Mutating a minibinder against a fungal BTB/POZ domain protein

The target was a BTB/POZ domain-containing protein from Eurotiomycetidae.

Target sequence: MVRFMYEADYDGSGSNRGRISPMLFNARVYEVAEKYSILHLKERAKTKFKDAVRTCWDMDDFSPAIKEVYTNTPSIDRGLRDIISQTAFQNIESLLRKDDFQSVLVEYPGFSADVVRLQANSSHPPPANPQRTRCNNCGYNIY

Starting minibinder: MSSLEELKKEIEELAERAAEEAEDEEDEEEFISIIVEIIEKFIKFMRSNGVSKKAIEEVLDDLADILFEAEDPSDAISAILDEFYKILHQ

This is the structural model for those sequences.
């Protein structure tokens, strides 16, 4: 799934042109697995979601993924919410420069509260280290 | 028309739509929605026929391997259909 979603020319603007978002797909698989209590599928989708978010958080499907997760999982289900809020917290300075991310912070108060809670409780630096790892799945630099 | 034949027709129509959406680079959310709907119909079908939760999980583990390891959308769709027909013949 992830391989064919990222195989074509992926430009550095964060556009996911002509590809299937692995963040959105795995969030939707996670949601259906939870709906029907299919534990193995739920855990596999969570793992794939985590990998996609950690490597491609700066892509333009990140904000849609936040919307998907905070609309379609209940607040007590921490599986996807913890992954996406922690990644957003770690990269918050970069993400705040994006208009679509700023809109999500306003429109999705559950997400904003999770990020603020991480800030308030953190013993780690909030901004990610600017030294980066290249995304092996898309060839894009992640920070 | 039997409920099994109706389900078979529905799955085949969904798979055909998914193949068409896979060729349209602008409709990724529709492709995702179709694949999720196919998964839902598998689950509902197996439950309504008294398949145990354990057996459902085994089928869905196999389906997940197909979905997460497919190299392109058409291979994923073909493999989903093959898995469905295998279940129908049991």
């Amino acid at each position: 799934m992830v391989r064919f979603m990222y195989e074509a020319d992926y430009d550095g603007s964060g556009s996911n042109r002509g590809r299937i978002s692995p963040m959105l797909f795995n969030a939707r698989v996670y949601e259906v697995a939870e709906k029907y209590s299919i534990l193995h599928l739920k855990e596999r989708a969570k793992t794939k979601f985590k990998d996609a978010v950690r490597t491609c958080w700066d892509m333009d499907d990140f904000s849609p993924a936040i919307k998907e997760v905070y609309t379609n999982t209940p607040s007590i289900d921490r599986g996807l919410r913890d992954i996406i809020s922690q990644t957003a917290f770690q990269n918050i300075e970069s993400l705040l420069r994006k208009d679509d991310f700023q809109s999500v912070l306003v429109e999705y108060p559950g997400f904003s509260a999770d990020v603020v809670r991480l800030q308030a409780n953190s013993s780690h630096p909030p901004p990610a280290n600017p030294q980066r790892t290249r995304c092996n799945n898309c060839g894009y630099n992640i920070y | 028309m039997s409920s099994l034949e109706e389900l078979k027709k529905e799955i085949e129509e969904l798979a055909e739509r998914a193949a068409e959406e896979a060729e349209d680079e602008e409709d990724e959310e529709e492709f995702i929605s179709i694949i999720v709907e196919i998964i839902e119909k598998f689950i509902k079908f197996m439950r309504s026929n008294g398949v145990s939760k354990k057996a459902i999980e085994e089928v869905l583990d196999d389906l997940a391997d197909i979905l997460f390891e497919a190299e392109d959308p058409s291979d994923a769709i073909s493999a989903i259909l093959d898995e469905f027909y295998k279940i129908l013949h049991q």

All structures and binding changes below came from a computer model that rated predicted interfaces, not from measurement.

The variant E25H+E28F+K53G was strongly disfavored by the calculation, which found no reliable binding pose. Binder E28, in helix 2, had lain against target R19, I20 and S21 and hydrogen-bonded to the S21 backbone, a bond phenylalanine's side chain cannot make. Glycine also removed the helix 3 side chain touching target S37, while loop residue E25 had lacked a stable contact.

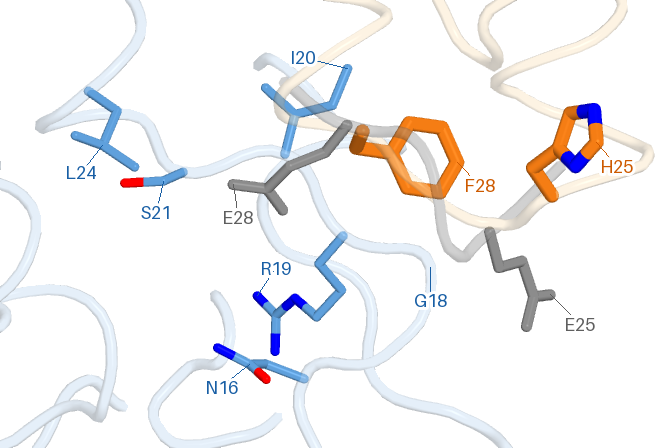
E28F and E25H near target R19, I20 and S21, with old side chains gray, new ones orange and target residues blue. In every panel, a dashed line is a polar contact in that particular model; some don't hold up in repeat predictions, and the text doesn't count them.

L60I was predicted to strengthen binding and became the running best. This helix 3 residue moved from target I38 to L41 as the binder shifted. Binder V36 and I39 reached target F25 and E57 reached L41, although I35 left F25 and I32 and S33 left target R28. The branched isoleucine probably suited this new hydrophobic fit.

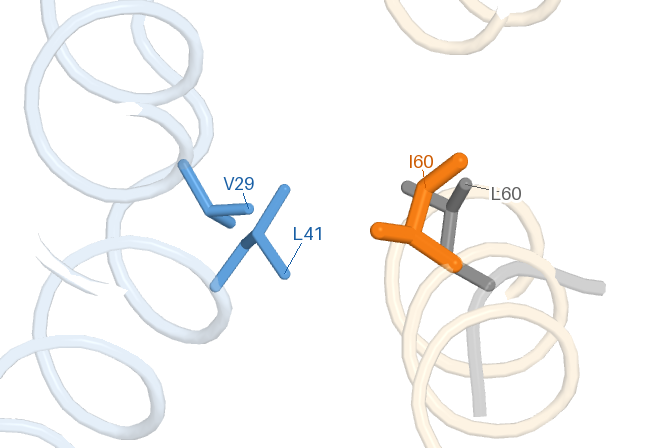
L60I with target V29 and L41, the old binder superimposed on the new pose.

With E57Q+I60Y+A70E, the modelled interaction got much weaker and no dependable pose remained. Binder E57 had rested on target H40 and L41, and I60 on L41, where tyrosine may have been too bulky. Loop residue A70 had no lasting contact to lose.

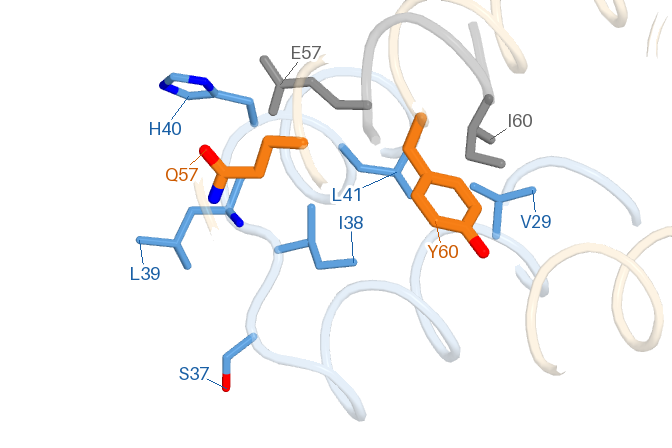
E57Q and I60Y beside target I38, H40 and L41.

E57D+D61N underperformed badly in silico, leaving the pose uncertain. Asparagine removed the charge behind binder D61's salt bridge to target R44, and aspartate shortened the side chain lying on target H40 and L41. Either could have mattered.

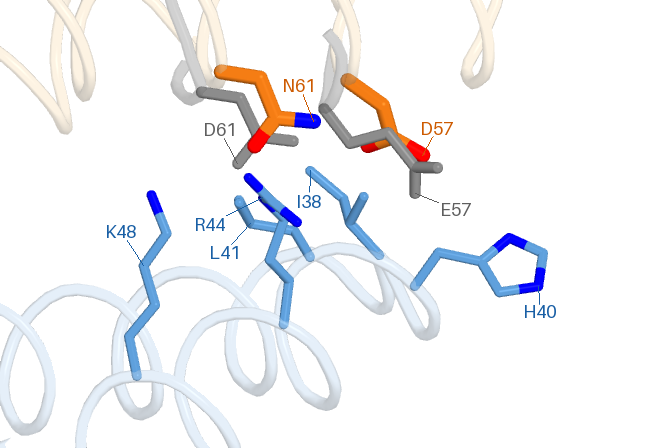
D61N and E57D near target H40, L41 and R44, the variant superimposed on the earlier pose.

V36T+I60L+D61S was expected to reduce affinity sharply and could not be placed reliably. Threonine put a hydroxyl where binder V36 had met target F25 and R28, leucine undid the earlier gain, and serine could not form the salt bridge to target R44.

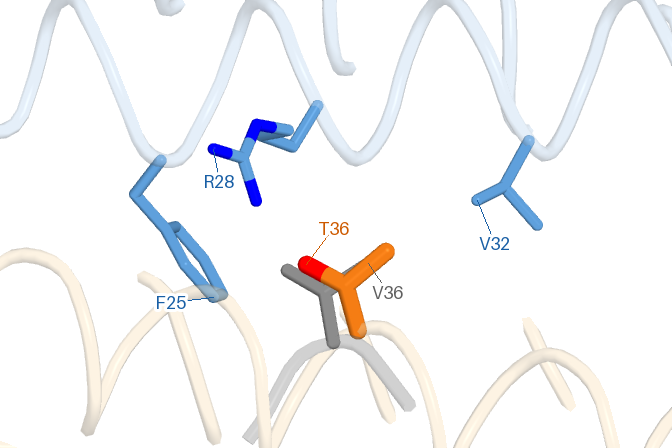
V36T facing target F25, R28 and V32.

The calculation heavily disfavored I32F+I60S and settled on no convincing pose. Binder I32 had sat against target I20 and L24, and I60 against L41. Phenylalanine may have crowded the first site, while small, polar serine offered the second little hydrophobic surface.

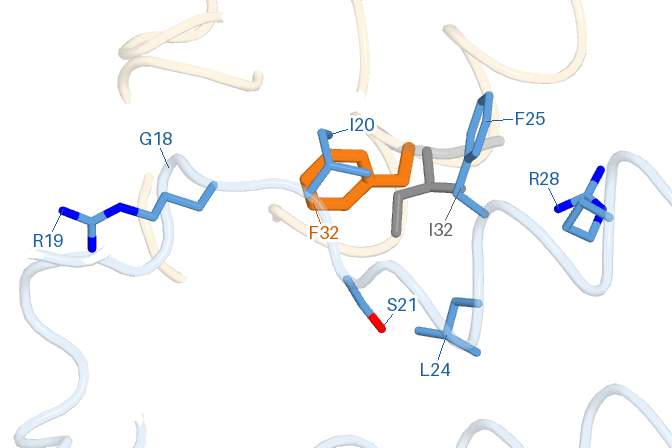
I32F among target I20, L24 and F25, the variant superimposed on the earlier pose.

E57D+A70L was predicted to weaken binding greatly, again without a trustworthy pose. Since binder A70 had no stable contact, suspicion fell on aspartate, which held its charge closer to the backbone beside target H40 and L41, though it was never tested alone.

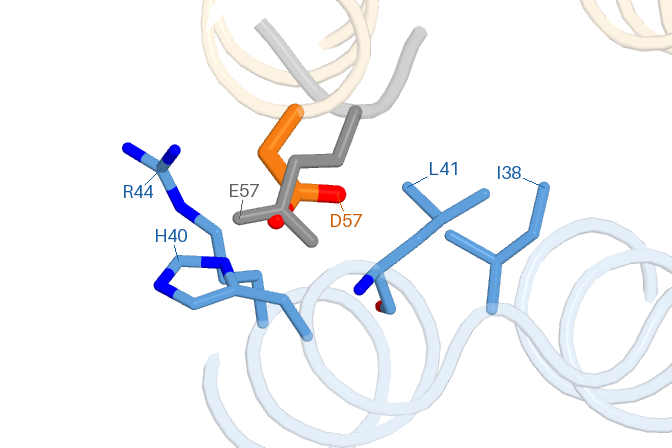
E57D next to target I38, H40 and L41.

For A64D+A70F, the modelled interaction became far weaker. Binder A64 had touched target F25, whereas D64 formed a salt bridge with target K48, and F70 found no steady partner. Binder E57 gained contacts with target I38 and H40, but D65 lost its bridge to K48, V36 left F25 and K53 left S37. The new ion pair apparently did not repay these losses.

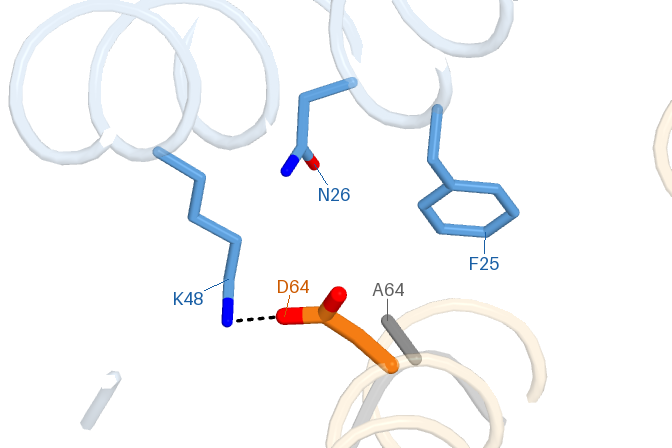
A64D with target F25, N26 and K48.

R47W+E69W underperformed by a wide margin in silico. Binder R47, in helix 2, had rested on target Y36 and hydrogen-bonded to its backbone. Tryptophan there only grazed target I38, and W69, like E69, made no lasting contact. Binder K53 also left target S37, and F68 left I20 and F25. The large rings thus added almost no packing.

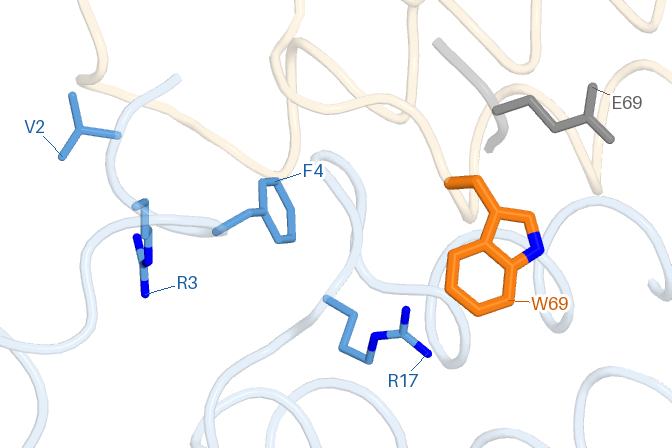
E69W near target V2, R3, F4 and R17.

E29D+E57M was expected to lower affinity steeply, and its pose was unreliable. Binder E29 had only brushed target L24 and P64. Methionine might seem suitable for the surface E57 had covered on target H40 and L41, so the contacts did not explain this result.

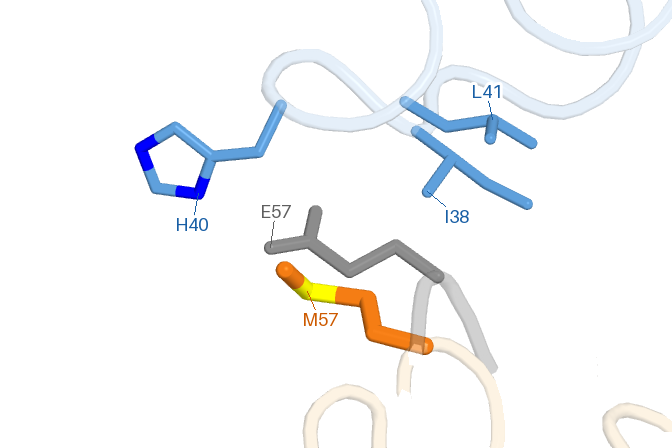
E57M beside target I38, H40 and L41, the variant superimposed on the earlier pose.

E57N+D61E+F68E was strongly disfavored by the calculation and yielded no credible pose. Besides shortening binder residue 57, it lengthened the acid paired with target R44 and placed a charge where binder F68 had covered target I20, P22 and F25. That nonpolar patch would plausibly suit glutamate poorly.

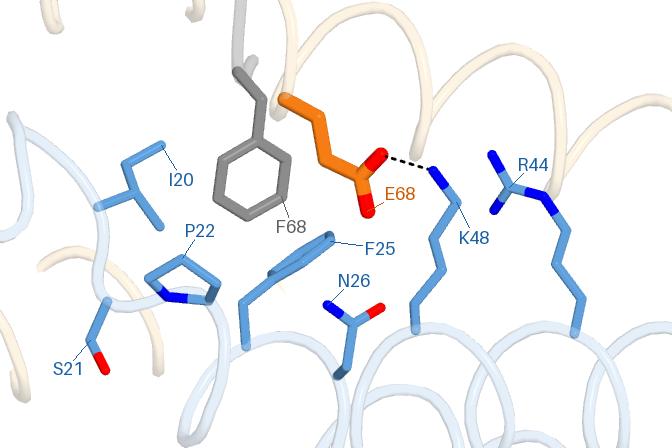
F68E near target I20, P22 and F25.

I32V+E69F was predicted to weaken binding. The smaller binder V32 kept target L24 but lost I20, while F69 gained target A8. As the pose shifted, binder S33, I35 and E57 reached target R28, F25 and I38, respectively, but K53 left S37, E57 left L41 and L67 left I20. Poorer coverage of I20 may have contributed.

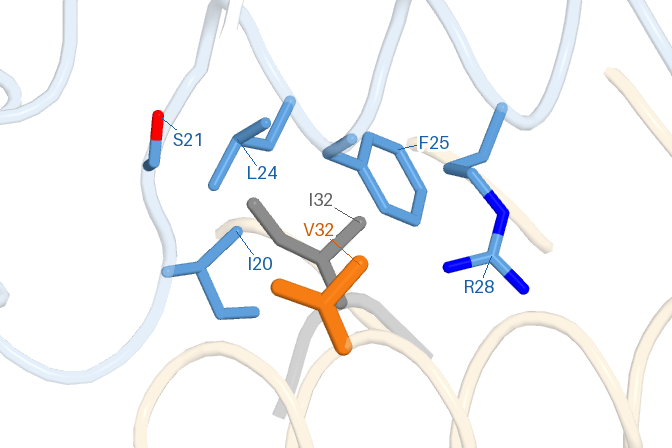
I32V with target I20, L24 and F25.

The modelled interaction got much weaker with E25Q+R47E, and no firm pose emerged. Binder E25 had just skimmed target R17, while R47 had engaged target Y36. Reversing the charge at 47 may have been costly, but the mutations were not separated.

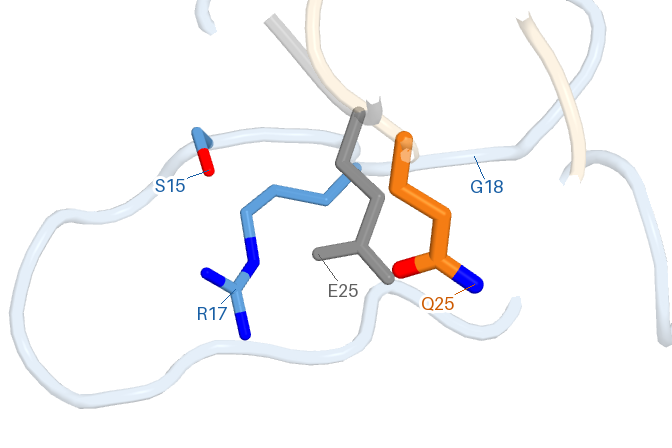
E25Q near target S15, R17 and G18.

K44L+E57N underperformed in silico. Binder L44 lay on target Y36 as lysine had, but N57 gave up target H40 and L41 and merely grazed I38. The binder shifted, regaining the starting contacts of I32, S33 and I35, while V36 and I39 left target F25 and K53 lost a hydrogen bond to the S37 backbone. This largely reversed the rearrangement seen with L60I.

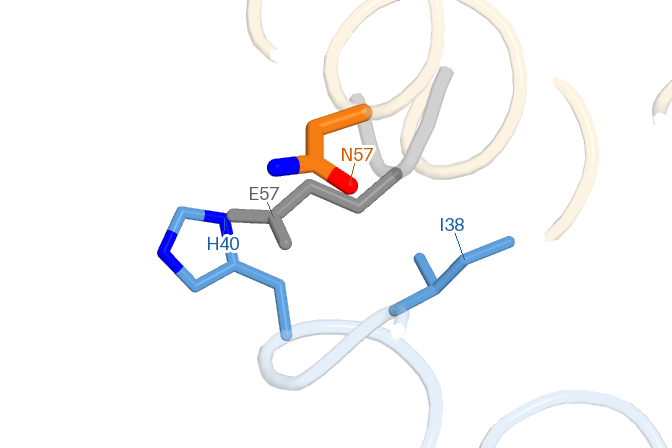
E57N with target I38 and H40, the old binder superimposed on the new pose.

I56V+E57A was expected to enhance affinity greatly and became the running best. Binder V56 settled against target I38, which isoleucine had hardly reached, and A57 kept target H40 and L41. Binder S33 regained its hydrogen bond to target R28, while R47 let go of Y36. Smaller nonpolar side chains perhaps let helix 3 sit closer, though neither could be credited alone.

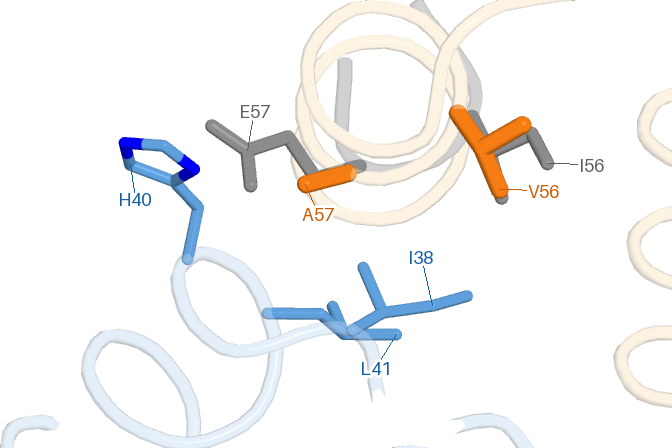
E57A and I56V against target I38, H40 and L41.

R47L+F68K+E71D was favored by the calculation and was carried forward. Binder L47 restored packing on target Y36. K68 gave up the contacts with target I20, P22 and F25, and loop residue 71 stayed marginal, grazing target G18 and R19 instead of R17 and R19. Binder K53 gained a hydrogen bond to the target Y36 backbone and D61 a backbone hydrogen bond to target K48, while V56 left I38. The phenylalanine at 68 was evidently dispensable here.

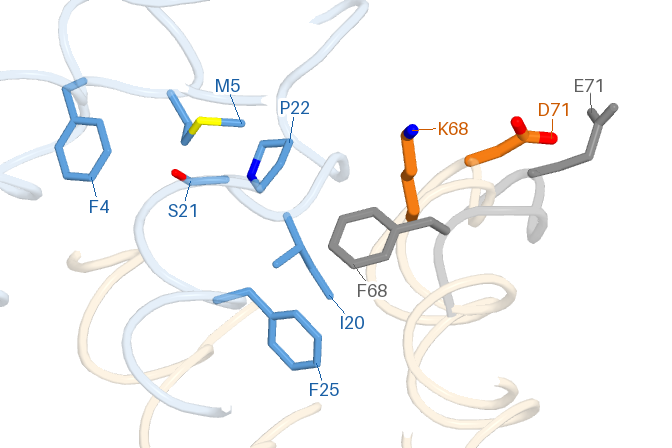
F68K and E71D with target I20, P22 and F25.

The best design overall carried R47L+I56V+E57A+I60 in place of L60, together with F68K+E71D. Its interface was modelled with confidence, and it was predicted to bind far more strongly than the start.

Final sequence: MSSLEELKKEIEELAERAAEEAEDEEDEEEFISIIVEIIEKFIKFMLSNGVSKKAVAEVIDDLADILKEADDPSDAISAILDEFYKILHQ

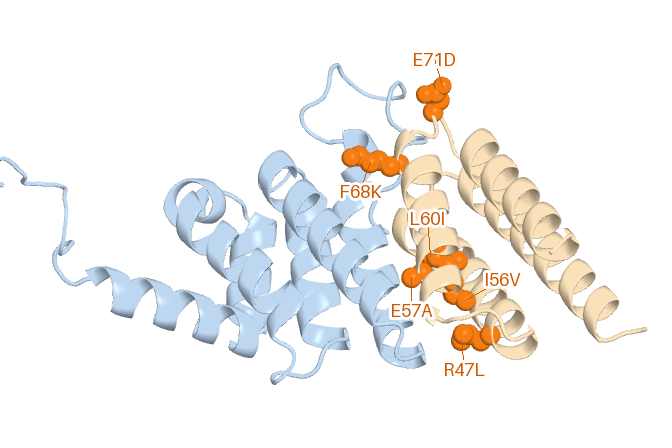
The whole final complex, with the target pale blue, the binder pale orange and side chains that differ from the start as orange spheres.

The predictions favored a hydrophobic face built from modest side chains. Binder F31 and I32 covered target I20, with I32 also on L24, while V36, I39, A64 and L67 gathered on target F25. Binder I43, K44 and L47 lay along target Y36. At target H40 and L41, the preferred arrangement was alanine at binder position 57 and isoleucine at 60, with valine at 56 nearby. Only L60I was tested alone.

Around this core, the favored design kept acids opposite target bases: binder E40 with K35, D61 with R44 and K48, and D65 with K48. Binder E28, S33 and K53 hydrogen-bonded to target S21, R28 and the Y36 and S37 backbone, respectively.

The predictions argued against aromatic residues at binder positions 32, 47 and 60, polar ones at 36, 60 and 64, replacing D61, and putting aspartate, asparagine, glutamine or methionine at 57. Large hydrophobic residues at 69 and 70 brought no evident benefit. Each of these warnings rested on combined mutations and remains an inference.